# Antibody Fv design against a Bacillaceae XRE family transcriptional regulator

Target sequence: MRELNLDDLLELADEEDKLLNKKLKISKIIYETMKERNLSMKKVADQIEGIGSANISRIVHGENYKINALLKVLELLDLELEVVSKKVEK

Starting Fv, each chain numbered sequentially: VH: EVQLVESGGGLVQPGGSLRLSCAASEFSLRLFDMSWVRQAPGKGLEWVSVIDTEGSTAYADSVKGRFTISRDNSKNTLYLQMNSLRAEDTGVYYCARVWLGTFHYWGQGTLVTVSS VL: DIQMTQSPSSLSASVGDRVTITCQASQDIGTDLNWYQQKPGKAPKLLIFDYENLHTGVPSRFSASGSGTDFTFTISSLQPEDIATYYCHQYHTTYTTFGQGTRLEIK

The predicted pose of the binder on its target:
Amino acid sequence: MRELNLDDLLELADEEDKLLNKKLKISKIIYETMKERNLSMKKVADQIEGIGSANISRIVHGENYKINALLKVLELLDLELEVVSKKVEK
Amino acid sequence: EVQLVESGGGLVQPGGSLRLSCAASEFSLRLFDMSWVRQAPGKGLEWVSVIDTEGSTAYADSVKGRFTISRDNSKNTLYLQMNSLRAEDTGVYYCARVWLGTFHYWGQGTLVTVSS
Amino acid sequence: DIQMTQSPSSLSASVGDRVTITCQASQDIGTDLNWYQQKPGKAPKLLIFDYENLHTGVPSRFSASGSGTDFTFTISSLQPEDIATYYCHQYHTTYTTFGQGTRLEIK
């Protein structure tokens, strides 16, 4: 029987969950904006030089993508990315 | 890779009960809506139930009041409690991960047979 | 419930043929439609989501179009591995439904 500490597994999954959750929030906003404007992934990709439908798909699904690809999509959709400081809570 | 493994299917008499499980790996259940979809032998797909990330549920009319979807995020497992089973509930039961209304990942299914 | 009617229920075609399957919704569902492939003895697999978007890893010979009530799924050049049953799926409401399926065979 493998001897894995359950607390270690939960901690690792929690960090991955936080990362994925943040990406999925971005994905949802982008997807909903695309749907409001009746834009498919192909139509979005066609309007951005150097971006293919696979790039759009990765963004919508919270997969790995380059920040430059995200920023180009946000610009097309008239969305802004804002980075704010947050207070660390205990 | 994302994996979903169903279990708990079997042969049961009409009026009986079964509890299906769906073990998820390579992702956390708590981040996604989860659904059950069934398929009678030789027939098409029929949605059964969904549970969202906040625990809200919905059911097809054909199973409402008899089936209960639930999940245990600490065990990364989805459940379907099936009560008052009928012959028409016979089929393969799939669990699926839902994103934006779409079933992106499916398990292999578990067979439920309801027969006298 | 929103009824999804696929046409045809089954069809037989040769390798290299263009194959077209249609799906009709009983009410306007906008673009809230997906297509799944199910090979014999296997679980369904997502091909196309939100009416025309190809899922990651799906070959480019698959495509789809439509909106409102009328949707079309196309295989531009049929391959032997495309033997399957194809389902449309609406998620316009929480009470999501599938078409009855289209069984595709190779001659």
């Amino acid at each position: 029987m493998r001897e894995l500490n359950l607390d270690d597994l939960l901690e690792l999954a929690d960090e991955e969950d936080k990362l994925l959750n943040k990406k999925l929030k971005i994905s949802k906003i982008i997807y909903e904006t695309m749907k409001e404007r009746n834009l498919s992934m192909k139509k979005v990709a066609d309007q951005i030089e150097g971006i293919g439908s696979a790039n759009i798909s990765r963004i919508v699904h919270g997969e790995n993508y380059k920040i430059n690809a995200l920023l180009k999509v946000l610009e097309l959709l008239d969305l802004e990315l804002e980075v704010v400081s947050k207070k660390v809570e205990k | 890779e994302v994996q979903l493994v169903e279990s708990g299917g079997g042969l049961v008499q009409p009026g009986g009960s079964l509890r299906l499980s769906c073990a998820a790996s390579e992702f956390s259940l708590r981040l996604f809506d989860m659904s059950w979809v069934r398929q009678a032998p030789g027939k098409g797909l029929e949605w059964v139930s969904v549970i969202d990330t906040e625990g809200s549920t919905a059911y097809a009319d054909s199973v409402k009041g008899r089936f209960t979807i639930s999940r245990d995020n600490s065990k990364n497992t989805l459940y379907l409690q099936m009560n008052s089973l009928r012959a028409e509930d016979t089929g393969v039961y799939y669990c699926a991960r839902v994103w934006l209304g779409t079933f992106h990942y499916w398990g292999q299914g578990t067979l439920v047979t309801v027969s006298s | 419930d929103i009824q999804m009617t696929q046409s045809p229920s089954s069809l037989s075609a040769s390798v290299g043929d263009r194959v077209t399957i249609t799906c009709q919704a009983s009410q306007d569902i906008g673009t809230d439609l997906n297509w799944y492939q199910q090979k014999p003895g296997k679980a369904p697999k997502l091909l196309i989501f939100d009416y025309e978007n190809l899922h990651t890893g799906v070959p480019s010979r698959f495509s789809a179009s439509g909106s409102g009530t009328d949707f079309t799924f196309t295989i531009s050049s049929l391959q032997p591995e495309d033997i399957a049953t194809y389902y449309c799926h609406q998620y316009h409401t929480t009470y999501t439904t599938f078409g009855q399926g289209t069984r595709l065979e190779i001659k």

All structures and binding outcomes here were computed, not measured.

## Step 1: heavy-chain L31F and L100G

Heavy-chain L to F at position 31 and L to G at position 100 made a predicted loser for binding. In the parent, L31 rested against target D17, L20 and N21, and L100 against target Y31. The variant could not be placed reliably, though crowding at the first site and lost packing at the second were plausible costs.

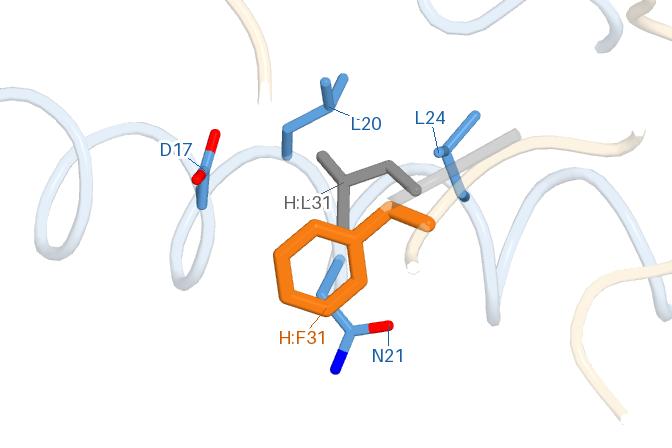
Heavy-chain L31F beside target D17, L20, N21 and L24, with the old side chain gray, the new one orange and target residues blue. The close-ups each come from a single predicted structure, whose polar contacts are dashed; the description keeps to bonds found in a majority of the models.

## Step 2: heavy-chain F32N, light-chain D50N

With heavy-chain F to N at position 32 and light-chain D to N at position 50, predicted affinity fell below the parent's. F32 had covered target L20 and L24, while D50 touched and hydrogen-bonded to target Y31. No dependable pose emerged, but a small polar asparagine seemed ill suited to covering leucines.

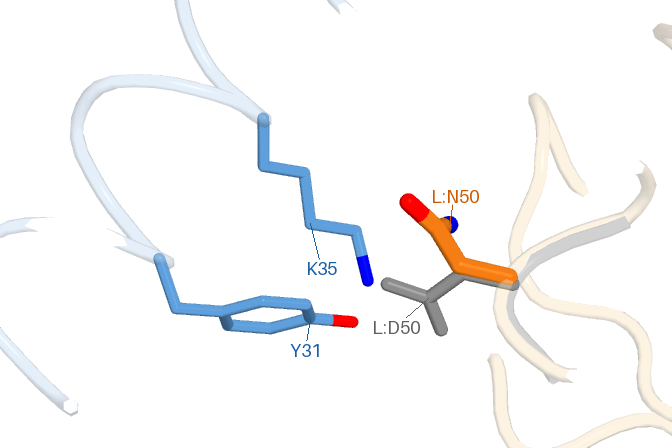
Light-chain D50N, laid onto the parent's pose, with target Y31 and K35.

## Step 3: heavy-chain S28D and L100S, light-chain T31I

Against heavy-chain S to D at position 28 and L to S at position 100, plus light-chain T to I at position 31, the parent remained the better predicted binder. S28 had hydrogen-bonded to target D17, and T31 only grazed target K35 and N38. The new pose was uncertain. Aspartate may have repelled D17, and serine offered target Y31 less surface than leucine.

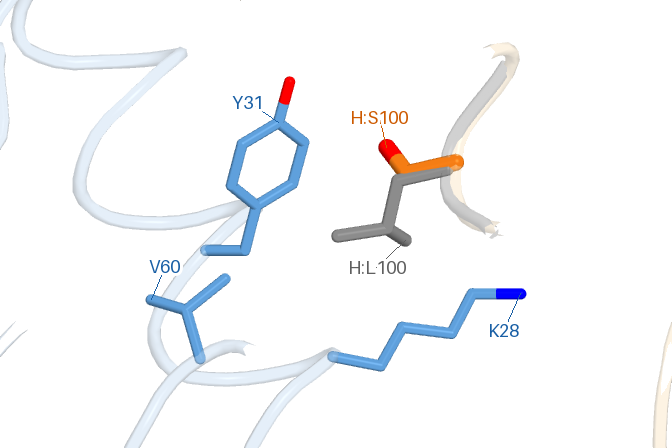
Heavy-chain L100S, overlaid on the parent's pose, with target K28, Y31 and V60.

## Step 4: heavy-chain S28Y, light-chain D32A and N53Y

The variant with heavy-chain S to Y at position 28, light-chain D to A at position 32 and light-chain N to Y at position 53 had lower predicted affinity. It replaced the side chains that bonded to target D17, K35 and the M41 backbone, respectively. Without a trustworthy pose, the cost could not be apportioned.

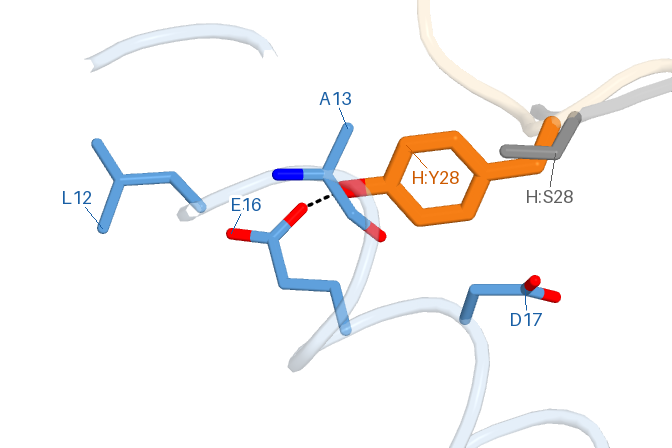
Heavy-chain S28Y near target L12, A13, E16 and D17.

## Step 5: heavy-chain F32Y, light-chain N53T

Heavy-chain F to Y at position 32, with light-chain N to T at position 53, was expected to improve binding, and this variant became the parent. Y32 stayed on target L24 but left L20. T53 still touched target M41 without bonding to its backbone. The light-chain T31 backbone gained a hydrogen bond to target K35, while light-chain D50 lost hold of target Y31. These contacts did not readily explain the gain.

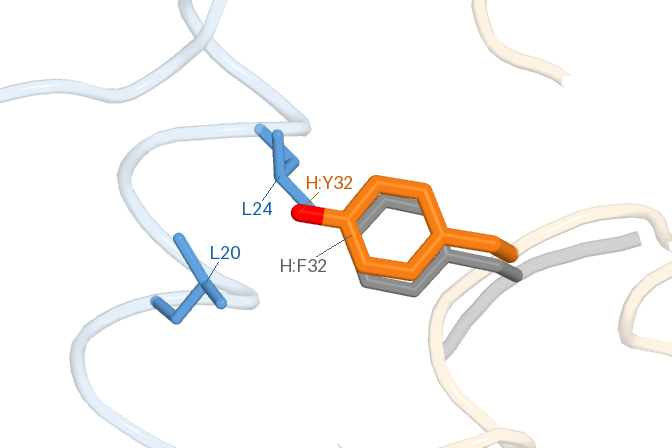
Heavy-chain F32Y with target L20 and L24.

## Step 6: heavy-chain L31N, light-chain T31D

Heavy-chain L to N at position 31 and light-chain T to D at position 31 greatly weakened predicted affinity. The leucine had packed along the target helix bearing L20, and the threonine hydrogen-bonded to target K35. The complex could not be modelled with confidence, leaving lost nonpolar packing as one possible cause.

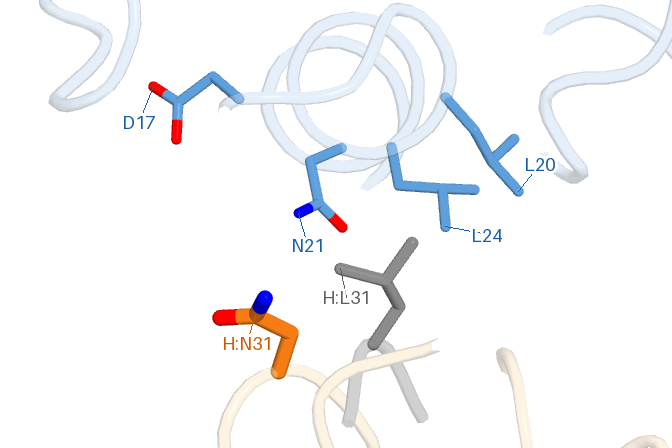
Heavy-chain L31N with target D17, L20, N21 and L24.

## Step 7: heavy-chain L31Q, light-chain D50E

Heavy-chain L to Q at position 31 with light-chain D to E at position 50 came out a predicted loser. Q31 kept target L20 and hydrogen-bonded to N21, but left D17. E50 retained the salt bridge to target K35 and reached S40 and M41. Light-chain E52 lost target S40, perhaps displaced by the longer glutamate, and the light-chain T31 backbone lost its bond to K35.

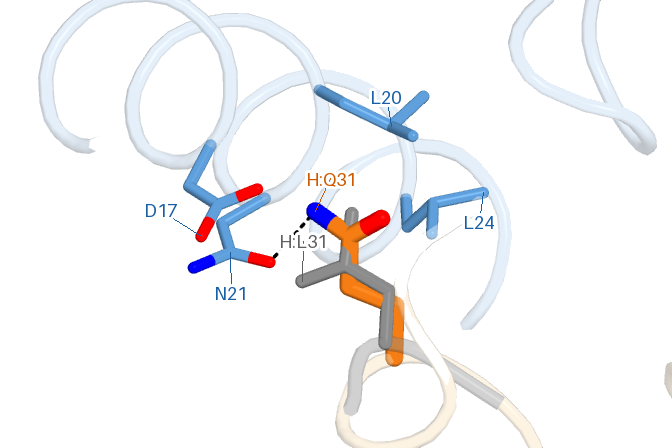
Heavy-chain L31Q against target D17, L20, N21 and L24.

## Step 8: heavy-chain L100V, light-chain Y91P

With heavy-chain L to V at position 100 and light-chain Y to P at position 91, computed affinity decreased. Valine still packed against target Y31, whereas proline replaced tyrosine's hydrogen bonds to target Y31 and K35 with no lasting contact. Valine's shorter reach or proline's constraint on CDR-L3 could have contributed.

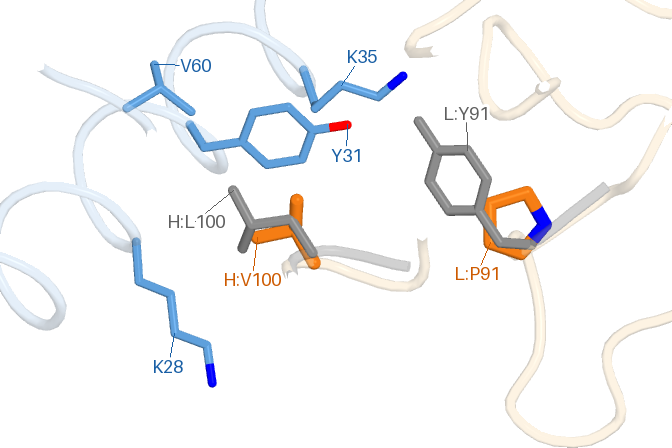
Heavy-chain L100V and light-chain Y91P with target K28, Y31, K35 and V60.

## Step 9: light-chain D32W and Y51W

Light-chain D to W at position 32 and Y to W at position 51 left the parent ahead in predicted binding. W32 traded the salt bridge to target K35 for packing on Y31, K35 and L39. W51 lay against target K42, where tyrosine had touched S40 and hydrogen-bonded to K43.

The pose shifted. Heavy-chain L100 reached target V60 and the light-chain Y91 and H92 backbones bonded to K35, but hydrogen bonds from heavy-chain H104 to target H61 and light-chain T31 to K35 vanished. Added bulk apparently did not repay the lost polar pairings.

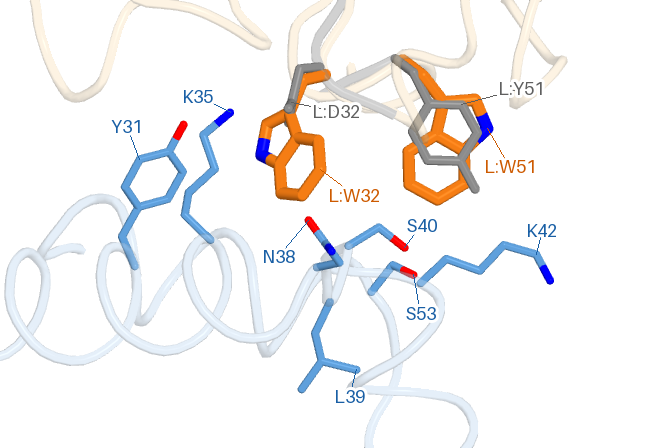
Light-chain D32W and Y51W, with the parent laid onto the new pose, near target Y31, K35, N38, L39, S40, K42 and S53.

## Step 10: heavy-chain H104F, light-chain H55Q and T94V

Predicted affinity increased with heavy-chain H to F at position 104, light-chain H to Q at position 55 and light-chain T to V at position 94, and all were carried forward. F104 packed against target H61 without histidine's hydrogen bond, suggesting that an aromatic face sufficed there. Neither light-chain position held a steady target contact before or after, although indirect effects remained possible.

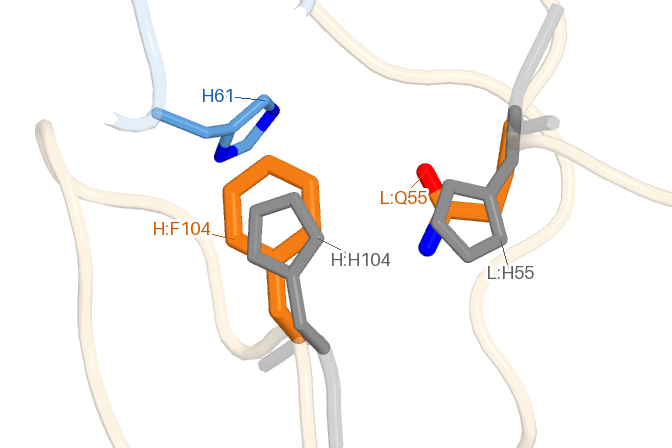
Heavy-chain H104F and light-chain H55Q with target H61.

## Step 11: light-chain T53N and Y91H

Light-chain T to N at position 53 and Y to H at position 91 were expected to improve binding greatly, giving a new parent. Where threonine had only touched target M41, the restored asparagine packed on S40 and M41 and hydrogen-bonded to Y31 and the M41 backbone. H91 gave up tyrosine's bond to target Y31 and merely brushed K35.

Light-chain F49 and D50 also closed onto target Y31, D50 with a hydrogen bond. Heavy-chain W99 lost its packing on target H61, and light-chain T31 its bonds to K35. The starting N53 had not bonded to Y31, so the smaller residue at 91 may have helped CDR-L2 engage that ring.

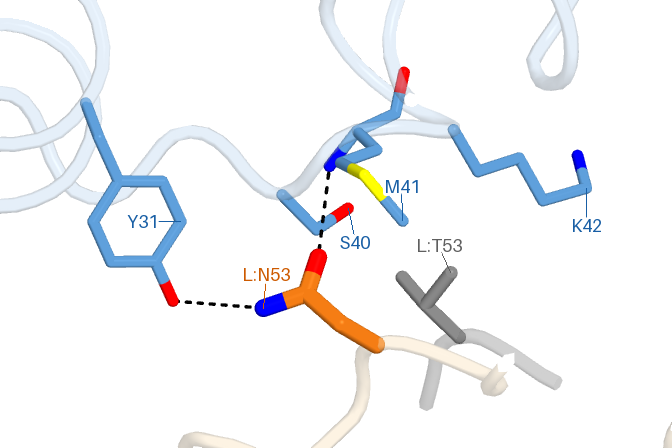
Light-chain T53N with target Y31, S40, M41 and K42.

## Step 12: heavy-chain R30K, light-chain Y51A and Y95H

Heavy-chain R to K at position 30, with light-chain Y to A at position 51 and Y to H at position 95, left predicted affinity about the same, so the parent stayed. K30 touched target D17 but lacked arginine's salt bridges to D14 and D17. Y51 had only skimmed target N38 and K43, and A51, Y95 and H95 made no stable contact, suggesting tolerant positions.

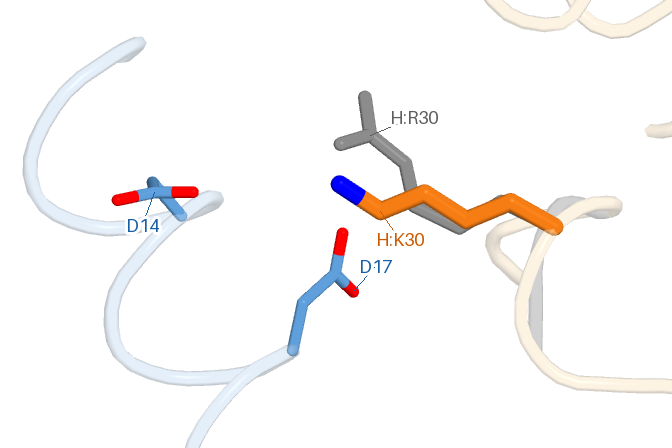
Heavy-chain R30K with target D14 and D17.

## Step 13: heavy-chain S28D and Y32R

Heavy-chain S to D at position 28 and Y to R at position 32 proved a predicted loser. D28 replaced a hydrogen bond to target D17 with a close approach of like charges, and heavy-chain R30 lost its salt bridge to target D14. R32 still lay on target L24, though a charged side chain probably suited it less than a ring.

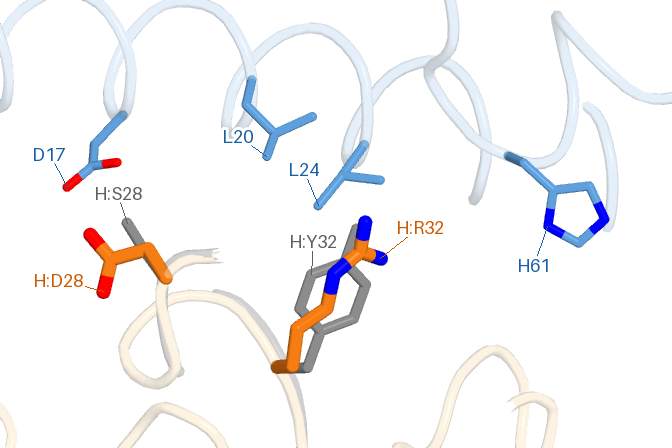
Heavy-chain Y32R and S28D with target D17, L20, L24 and H61.

## Step 14: heavy-chain R30Y, light-chain D50Y and H91Y

With heavy-chain R to Y at position 30, light-chain D to Y at position 50 and light-chain H to Y at position 91, modelled affinity dropped. Y30 touched and hydrogen-bonded to target D17 but could not form salt bridges. Y50 packed on target Y31, K35 and L39 and bonded to the M34, K35 and L39 backbone, forfeiting aspartate's K35 salt bridge and Y31 hydrogen bond. Y91 bonded to target Y31 again while light-chain F49 and N53 lost that residue, consistent with competition for it.

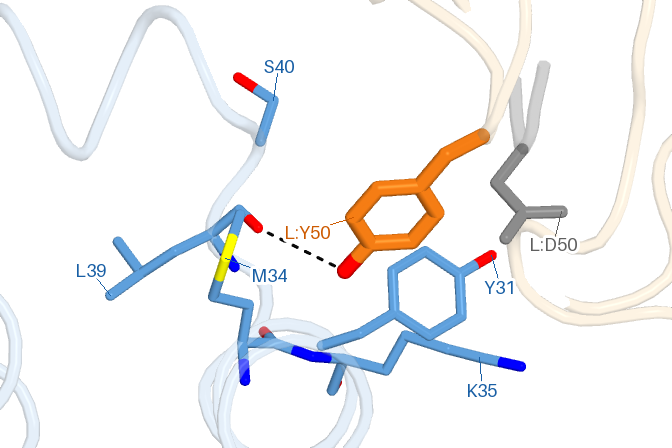
Light-chain D50Y with target Y31, M34, K35, L39 and S40.

## Step 15: heavy-chain R30K and F103M

Heavy-chain R to K at position 30 and F to M at position 103 roughly matched the parent in predicted binding and were not kept. This time K30 preserved the salt bridges to target D14 and D17, while neither residue at 103 held a steady contact. Lysine thus appeared tolerable, whether or not those bridges formed.

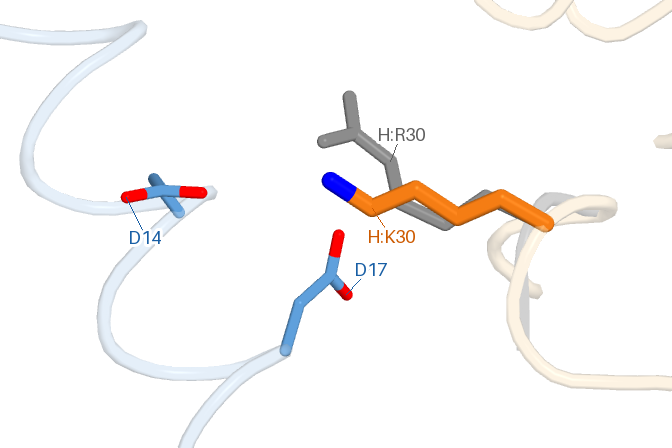
Heavy-chain R30K beside target D14 and D17.

## Final design and target preferences

The best design came from step 11, with a confidently modelled interface and far better predicted binding than the start. It carried heavy-chain F32Y and H104F and light-chain H55Q, Y91H and T94V.

Final sequence: VH: EVQLVESGGGLVQPGGSLRLSCAASEFSLRLYDMSWVRQAPGKGLEWVSVIDTEGSTAYADSVKGRFTISRDNSKNTLYLQMNSLRAEDTGVYYCARVWLGTFFYWGQGTLVTVSS VL: DIQMTQSPSSLSASVGDRVTITCQASQDIGTDLNWYQQKPGKAPKLLIFDYENLQTGVPSRFSASGSGTDFTFTISSLQPEDIATYYCHQHHTVYTTFGQGTRLEIK

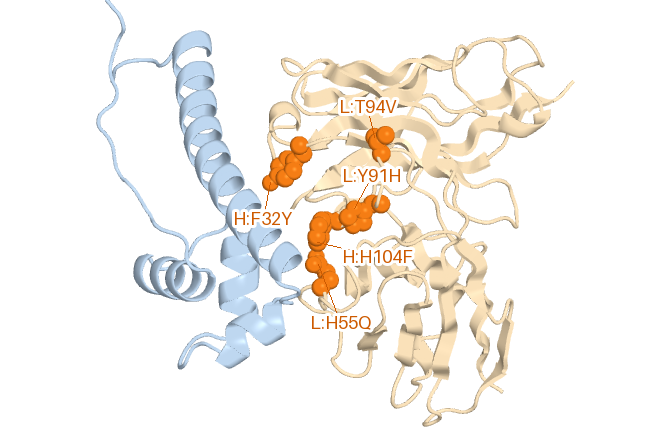
The final complex, with the target pale blue, the binder pale orange and side chains differing from the start as orange spheres.

On the heavy chain, the predictions favored a small hydrogen-bonding serine at 28 and a positive residue at 30, facing target D14 and D17. Nonpolar surface came from leucine at 31 on target L20, tyrosine at 32 and tryptophan at 99 on L24, leucine at 100 on K28 and Y31, and phenylalanine at 104 on H61. W99 also bonded to the target V60 backbone.

On the light chain, they favored aspartates at 32 and 50 for target K35, and glutamate at 52 for S40 and K43. F49, D50 and N53 surrounded target Y31, with N53 also bonding to the M41 backbone, and histidine at 91 was favored in that setting.

The predictions argued against negative charge beside target D17, replacing the heavy-chain leucines at 31 and 100, and swapping the light-chain aspartates for large aromatics. Because mutations were tested together, these preferences remained inferences.